Nanobody substitutions against a MafI family immunity protein

The target is a MafI family immunity protein from Mannheimia, or possibly one domain of it.

Target sequence: MKKLLRYLDRVLPIEDINNADDFINYQEYGIALELICVQLYEYDKAIDHHTKNLILELILDMNLNEELVDGIRLGDTPDSASVHASAI

Starting nanobody (VHH): EVQLQESGGGLVQAGGSLRLSCAASGSGVSIFSAGWYRQAPGKQREVVAVIYGGGYTKYVDSVKGRFTISRDNAKNTVYLQMNSLKPEDTAVYYCNVLVRSGRFSAEWGKGTLVTVSS

In silico complex, binder last:
């Protein structure tokens, strides 16, 4: 969870990172993960394949709803980024 | 704009029951997930029970079989049914909700005192 927050530090607003960290400090990792997922969707943030797989693994370990990641957009992969030399 | 109203606390004898309520209000408000936390004097706040967005529930071991978390989506209210209460359950109980009213936010209630006398 803390490693995931470090990856997301520049993706989500600091208020969301702080709220998630507070839940982690209370050892409520499930709510922290739900907050992250809904806010990634709400802000329409793209994440890479590794980060999405990490989130999905945590969701499954916590018996959370797998649909939490369905709305989260994947960013560019190496294969898709080669189409026209611009990758965002 | 999201407001939380906790209720149902009070003084009860050991072995008794209480039902805590946490009602969310606001235009278009909906609760995604919620938890009940408690803080006894001189102790850290601890998680008691959580109900997640998919309906899965989790409890701290000391309350399993005695407490039940539930929600009524039509009323935007989360409940904690506390049965077989013990003096060690004495604490201020806080609800926390992941709630949407236009945007998602994490909101804490003000707390409600539960006192269990022996």
């Amino acid at each position: 969870m803390k490693k995931l927050l470090r990856y997301l530090d520049r993706v989500l607003p600091i208020e969301d990172i702080n709220n998630a960290d507070d839940f982690i400090n209370y050892q409520e990792y499930g709510i922290a993960l739900e907050l992250i997922c809904v806010q990634l969707y709400e802000y329409d943030k793209a994440i890479d394949h590794h980060t999405k797989n990490l989130i999905l693994e945590l969701i499954l370990d916590m018996n959370l709803n797998e649909e939490l990641v369905d709305g989260i957009r994947l960013g560019d992969t190496p294969d898709s980024a080669s189409v026209h030399a611009s990758a965002i | 704009e999201v407001q939380l109203q906790e209720s149902g606390g009070g003084l009860v004898q050991a072995g008794g029951s209480l039902r805590l309520s946490c009602a969310a209000s606001g235009s278009g408000v909906s609760i995604f997930s919620a938890g009940w936390y408690r803080q006894a004097p001189g102790k850290q706040r601890e998680v008691v029970a959580v109900i997640y967005g998919g309906g899965y529930t989790k409890y701290v071991d000391s309350v399993k079989g005695r407490f039940t978390i539930s929600r009524d989506n039509a009323k935007n209210t989360v409940y904690l049914q506390m049965n077989s209460l013990k003096p060690e359950d004495t604490a201020v109980y806080y609800c926390n909700v992941l709630v949407r009213s236009g945007r998602f936010s994490a909101e804490w209630g003000k707390g409600t005192l539960v006192t269990v006398s022996s």

The site is mostly helical. It includes the target's nonpolar Phe23, Ile31, Leu35 and Val38, the aromatic Tyr26, the acidic Glu28, Glu34 and Glu42, and a loop around Asn63. Residues are numbered sequentially along each chain, without an antibody numbering scheme.

All structures and binding outcomes here are computed, not measured. Each variant is compared with the parent, the best design up to that point, and substitutions are always in the nanobody.

1. What does Y52S do to binding? It weakens predicted binding. In CDR2, Tyr52 hydrogen-bonds to the target's Glu28 and rests against Gly30, Ile31, Glu34 and Leu64. The variant has no reliable pose, plausibly because serine is too short to cover that surface.

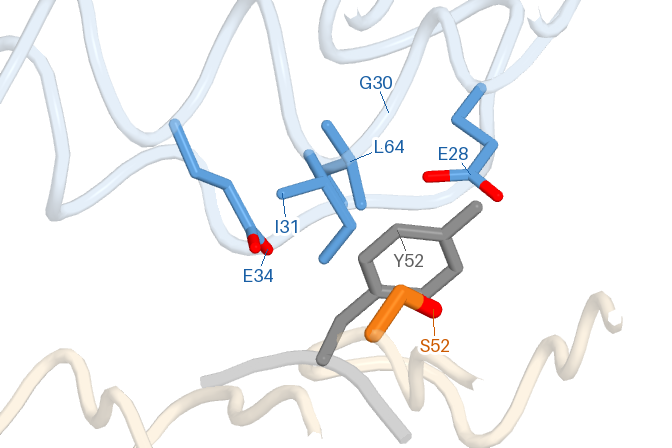
Y52S beside the target's Glu28, Gly30, Ile31, Glu34 and Leu64, with the old side chain gray, the new one orange and target residues blue. Throughout, dashed lines are the polar contacts of just the one model drawn; the description keeps to bonds found in a majority of the models.

2. Is R103K a good or a bad idea for binding? Neither; predicted binding holds steady. Arg103 in CDR3 only grazes the target's Tyr43, and lysine only grazes Glu15. Swapping one positive side chain for another seems to matter little at this edge, and the parent stays.

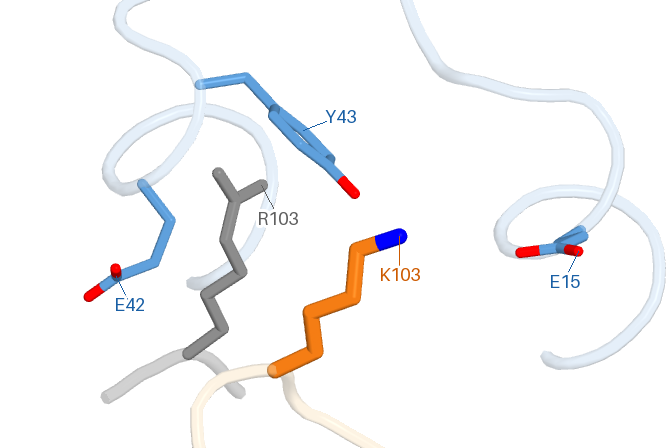
R103K near the target's Glu15, Glu42 and Tyr43.

3. Does binding survive Y56K intact? Yes, it is predicted to stay about the same. Tyr56 in CDR2 lies against the target's Asn63. Lysine keeps that contact and adds a hydrogen bond to the Asn63 backbone, while the target's Phe23 trades the nanobody's Ala106 for Tyr37 and Trp108. With no net benefit, Tyr56 is retained.

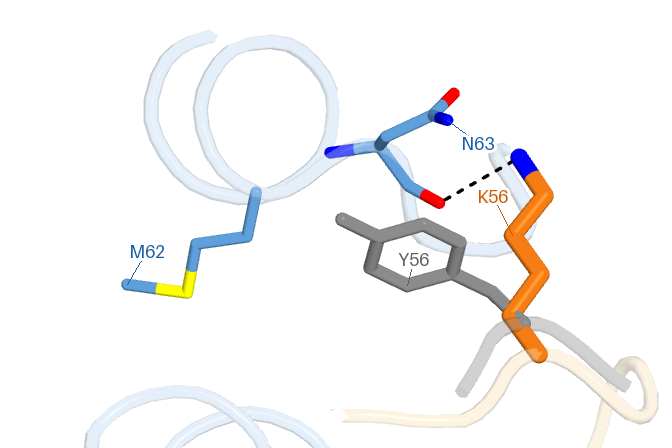
Y56K with the target's Met62 and Asn63.

4. Is V50M with G53M a favourable change? No, the prediction is unfavourable. In CDR2, Val50 touches the target's Glu28 and Ile31, and the Gly53 backbone hydrogen-bonds to Glu34. No dependable pose emerges with the methionines. Either could crowd this close approach, and their effects cannot be separated.

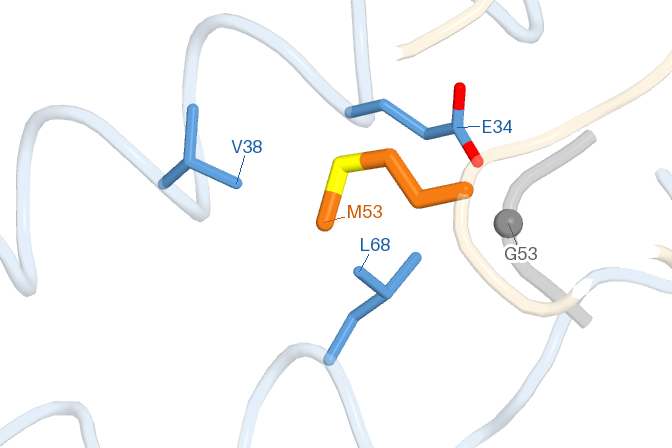
G53M near the target's Glu34, Val38 and Leu68.

5. Does S33N raise, lower or preserve binding? It raises predicted binding, and this variant becomes the parent. Ser33 in CDR1 hydrogen-bonds to the target's Glu34; asparagine keeps that bond and also touches Ile31. Elsewhere, Trp108 gains contact with the target's Phe23, while Ala106 loses it and Leu98 leaves Glu34. The longer amide may fit better while still satisfying the carboxylate.

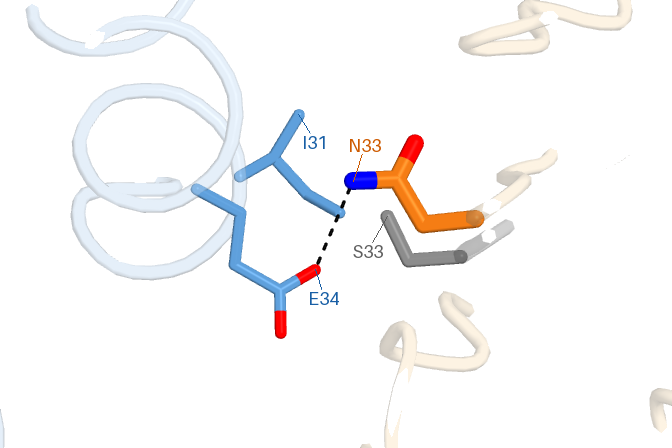
S33N with the target's Ile31 and Glu34.

6. What do N33S and R100K together do to binding? They weaken it in the model, so the parent stays. Ser33 keeps both Ile31 and Glu34 as target partners, and Lys100 in CDR3 keeps arginine's salt bridge to Glu42. Arg103 gains a hydrogen bond to the target's Tyr43, and Ala106 replaces Trp108 against Phe23. These contacts do not clearly explain the drop. Undoing the helpful S33N probably contributes, but the lysine's share is unknown.

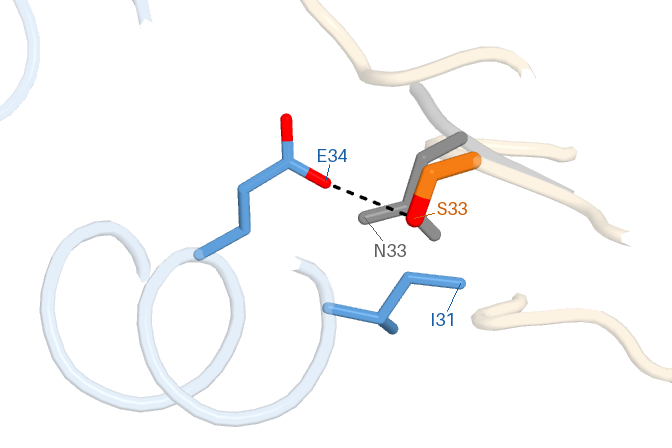
N33S with the target's Ile31 and Glu34.

7. Is F32Y a good or a bad idea? Neither, as computed affinity hardly moves. Phe32 in CDR1 sits against the target's Glu34, Val38 and Leu68. Tyrosine loses Val38, while Arg103 gains a hydrogen bond to the target's Tyr43. The added hydroxyl appears tolerated but finds no bond of its own, and Phe32 stays.

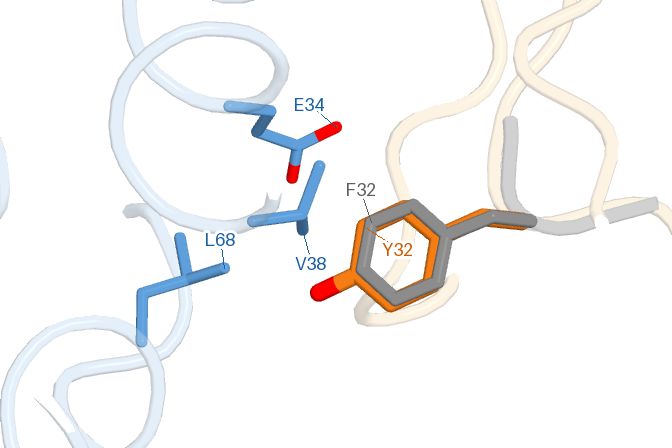
F32Y among the target's Glu34, Val38 and Leu68.

8. Does binding come through Y52H intact? No, it is predicted to weaken. Histidine still touches the target's Gly30, Ile31, Glu34 and Leu64, but hydrogen-bonds to Glu34 and no longer reaches Glu28. The framework's Val47 picks up Glu28, and Trp108 loses Phe23. The smaller ring seems unable to replace tyrosine's reach, so Tyr52 remains.

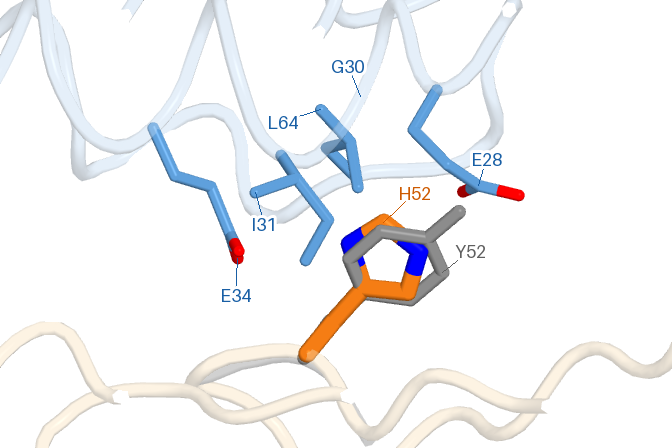
Y52H with the target's Glu28, Gly30, Ile31, Glu34 and Leu64.

9. Is F104Y favourable for binding? It is neutral in the prediction. Either ring at this CDR3 position rests on the target's Val38, and the hydroxyl adds no contact. The parent is unchanged.

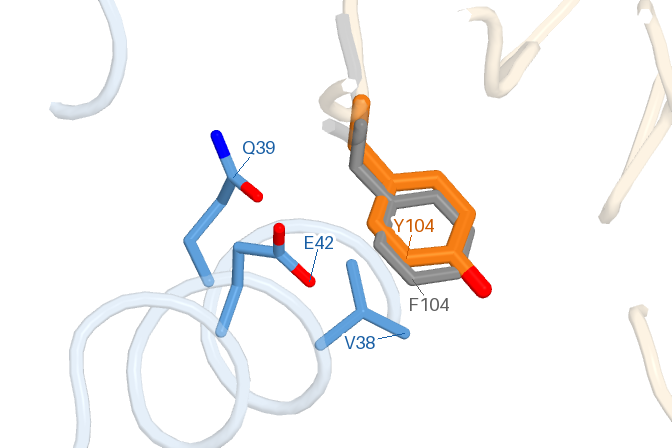
F104Y near the target's Val38, Gln39 and Glu42.

10. Does Y52K with G53R raise, lower or preserve binding? It lowers predicted binding sharply and leaves no trustworthy pose. Positive charges might seem suited to the target's Glu28 and Glu34. However, the pair removes the ring that covers Gly30 and Ile31 and adds bulk where the Gly53 backbone meets Glu34. Either change could be responsible.

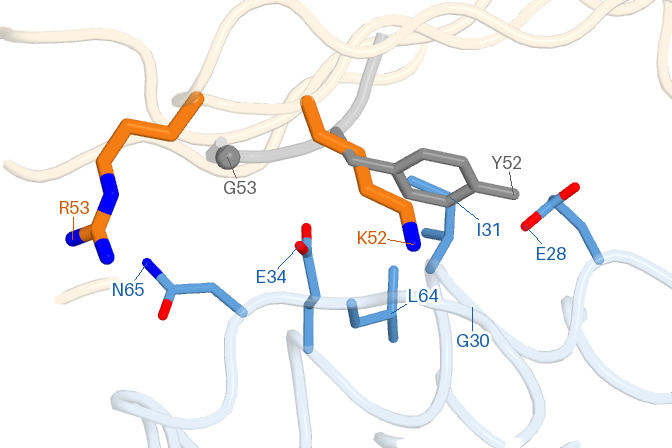
Y52K and G53R laid onto the parent's pose, near the target's Glu28, Ile31, Glu34 and Leu64.

11. What does F32Y with R103I do to binding? It weakens modelled binding, and the pose becomes uncertain. In the parent, Phe32 contacts the target's Glu34, Val38 and Leu68, while Arg103 just brushes Glu42 and Tyr43. F32Y alone is neutral, which points to the isoleucine or the combination. Losing a positive charge near an acidic surface may matter, though such faint contacts cannot settle it.

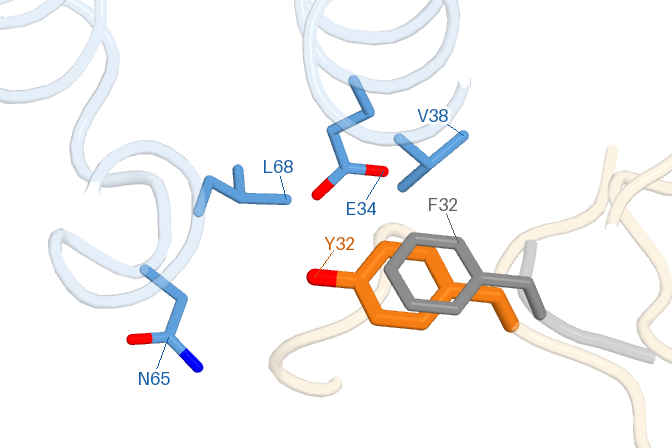
F32Y near the target's Glu34, Val38, Asn65 and Leu68.

12. Is F104Y with A106V a good or a bad idea? A good one: predicted affinity rises greatly, and both substitutions enter the parent. In CDR3, Ala106 only skims the target's Asn19, whereas valine packs against Asn19, Phe23 and Leu35. Tyr104 keeps Val38 and adds Glu42. Since F104Y alone is neutral, the likely cause is valine filling a largely hydrophobic gap, perhaps helped by the tyrosine.

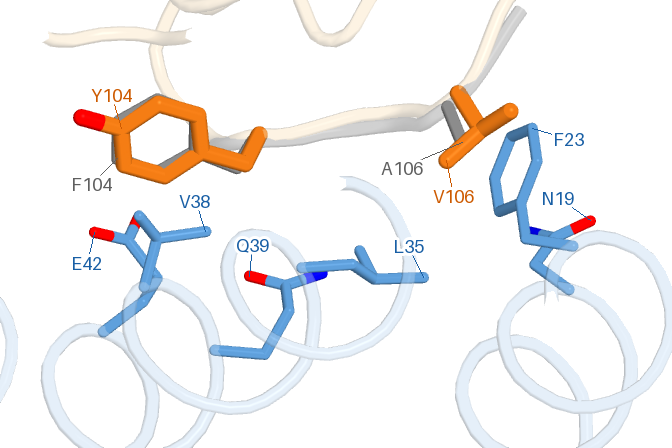
F104Y and A106V with the target's Asn19, Phe23, Leu35, Val38 and Glu42.

13. Does binding survive G54N intact? Yes, and it is predicted to improve, making this variant the parent. Gly54 in CDR2 scarcely meets the target's Glu34. Asparagine hydrogen-bonds to the backbone of the target's Asn63, which probably gives CDR2 an extra hold on that loop.

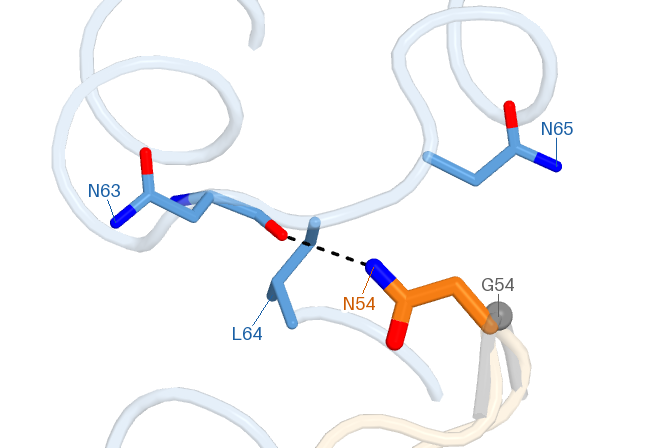
G54N beside the target's Asn63, Leu64 and Asn65.

14. Is Y56S with N96L a favourable change? No, the prediction is strongly unfavourable, with no reliable pose. Tyr56 lies against the target's Asn63, and Asn96 at the base of CDR3 touches Phe23. Serine may be too short for the first contact, or leucine may fit the second poorly despite being hydrophobic. Neither is tested alone.

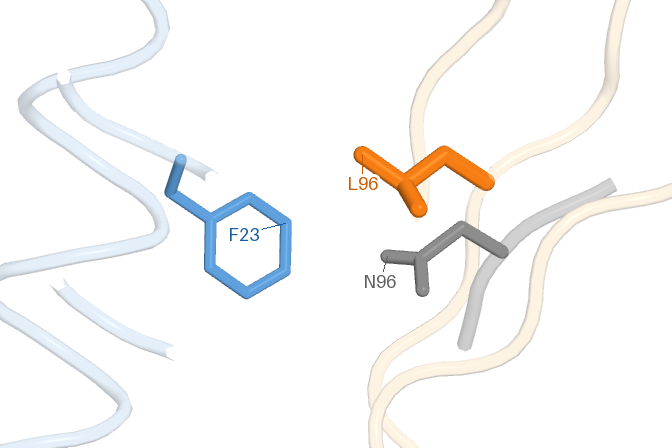
N96L beside the target's Phe23.

15. Does Y52L raise, lower or preserve binding? It lowers computed binding greatly, and the variant cannot be placed with confidence. Leucine has neither the hydroxyl that bonds to the target's Glu28 nor the flat ring that covers Gly30 and Ile31. Together with the serine and histidine results, this suggests that the position needs tyrosine's shape and reach.

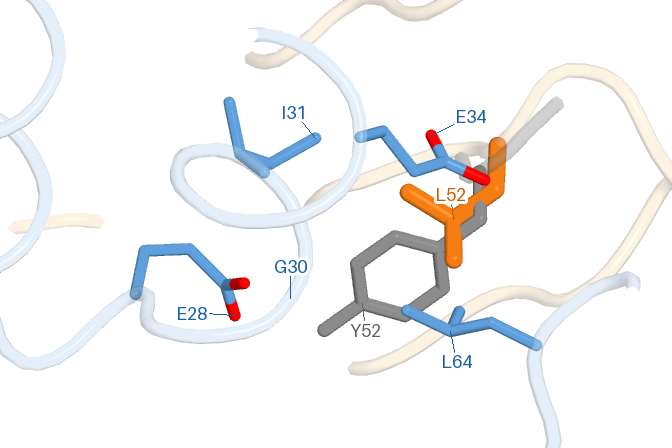
Y52L laid onto the parent's pose, with the target's Glu28, Gly30, Ile31, Glu34 and Leu64.

16. What do N33T and G53L together do to binding? They weaken predicted binding severely. Thr33 keeps the Ile31 contact and the Glu34 hydrogen bond, but Leu53 loses glycine's backbone bond to Glu34 and finds no stable target partner. Tyr52 also loses packing against Glu28 and Ile31, and Tyr37 leaves Phe23, although Leu98 regains Glu34. Bulk at position 53 may displace CDR2, but threonine could share the blame.

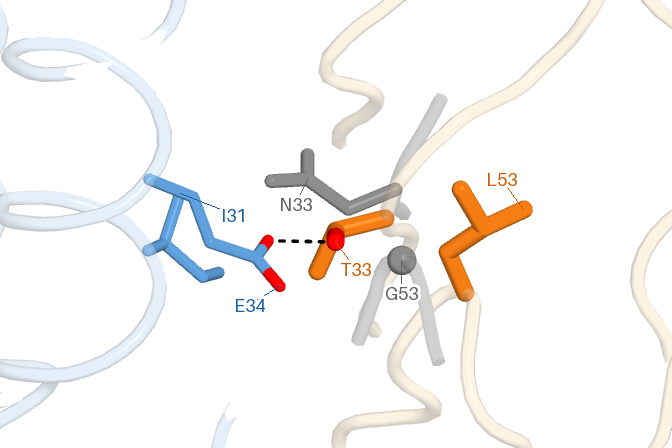
N33T and G53L with the target's Ile31 and Glu34.

The best design overall is variant 13, which carries S33N, G54N, F104Y and A106V. Its interface is modelled with confidence, and it is predicted to bind far better than the start.

Final sequence: EVQLQESGGGLVQAGGSLRLSCAASGSGVSIFNAGWYRQAPGKQREVVAVIYGNGYTKYVDSVKGRFTISRDNAKNTVYLQMNSLKPEDTAVYYCNVLVRSGRYSVEWGKGTLVTVSS

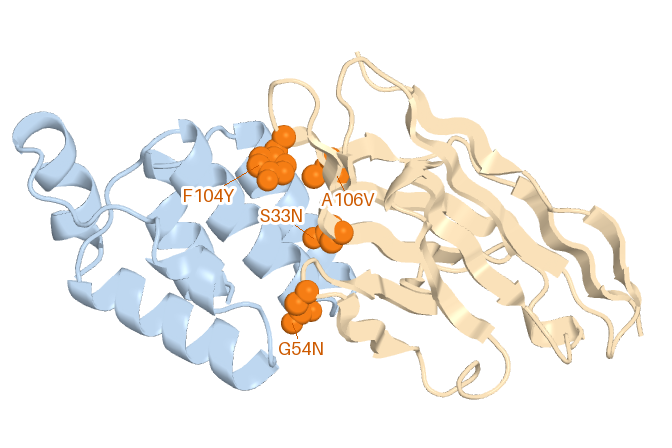
The final complex, with the target pale blue, the nanobody pale orange and the side chains that differ from the start as orange spheres.

Against this target, the predictions favor Tyr52 lying across the target's Gly30 and Ile31 and bonding to Glu28. They favor asparagine at nanobody positions 33 and 54, for hydrogen bonds to Glu34 and the Asn63 backbone. They also favor valine over alanine at 106, against Phe23 and Leu35, a gain seen alongside Tyr104.

Either phenylalanine or tyrosine suits positions 32 and 104, and lysine is tolerated at 56 and 103. The final model also keeps Arg100 paired with the target's Glu42, and the framework's Tyr37, Arg45 and Trp108 against Tyr26, though none is tested alone.

The main thing to avoid is replacing Tyr52. Bulky residues at 53 also look risky, since every variant carrying one fares worse, although always with a second substitution. R103I and the Y56S and N96L pair call for similar caution.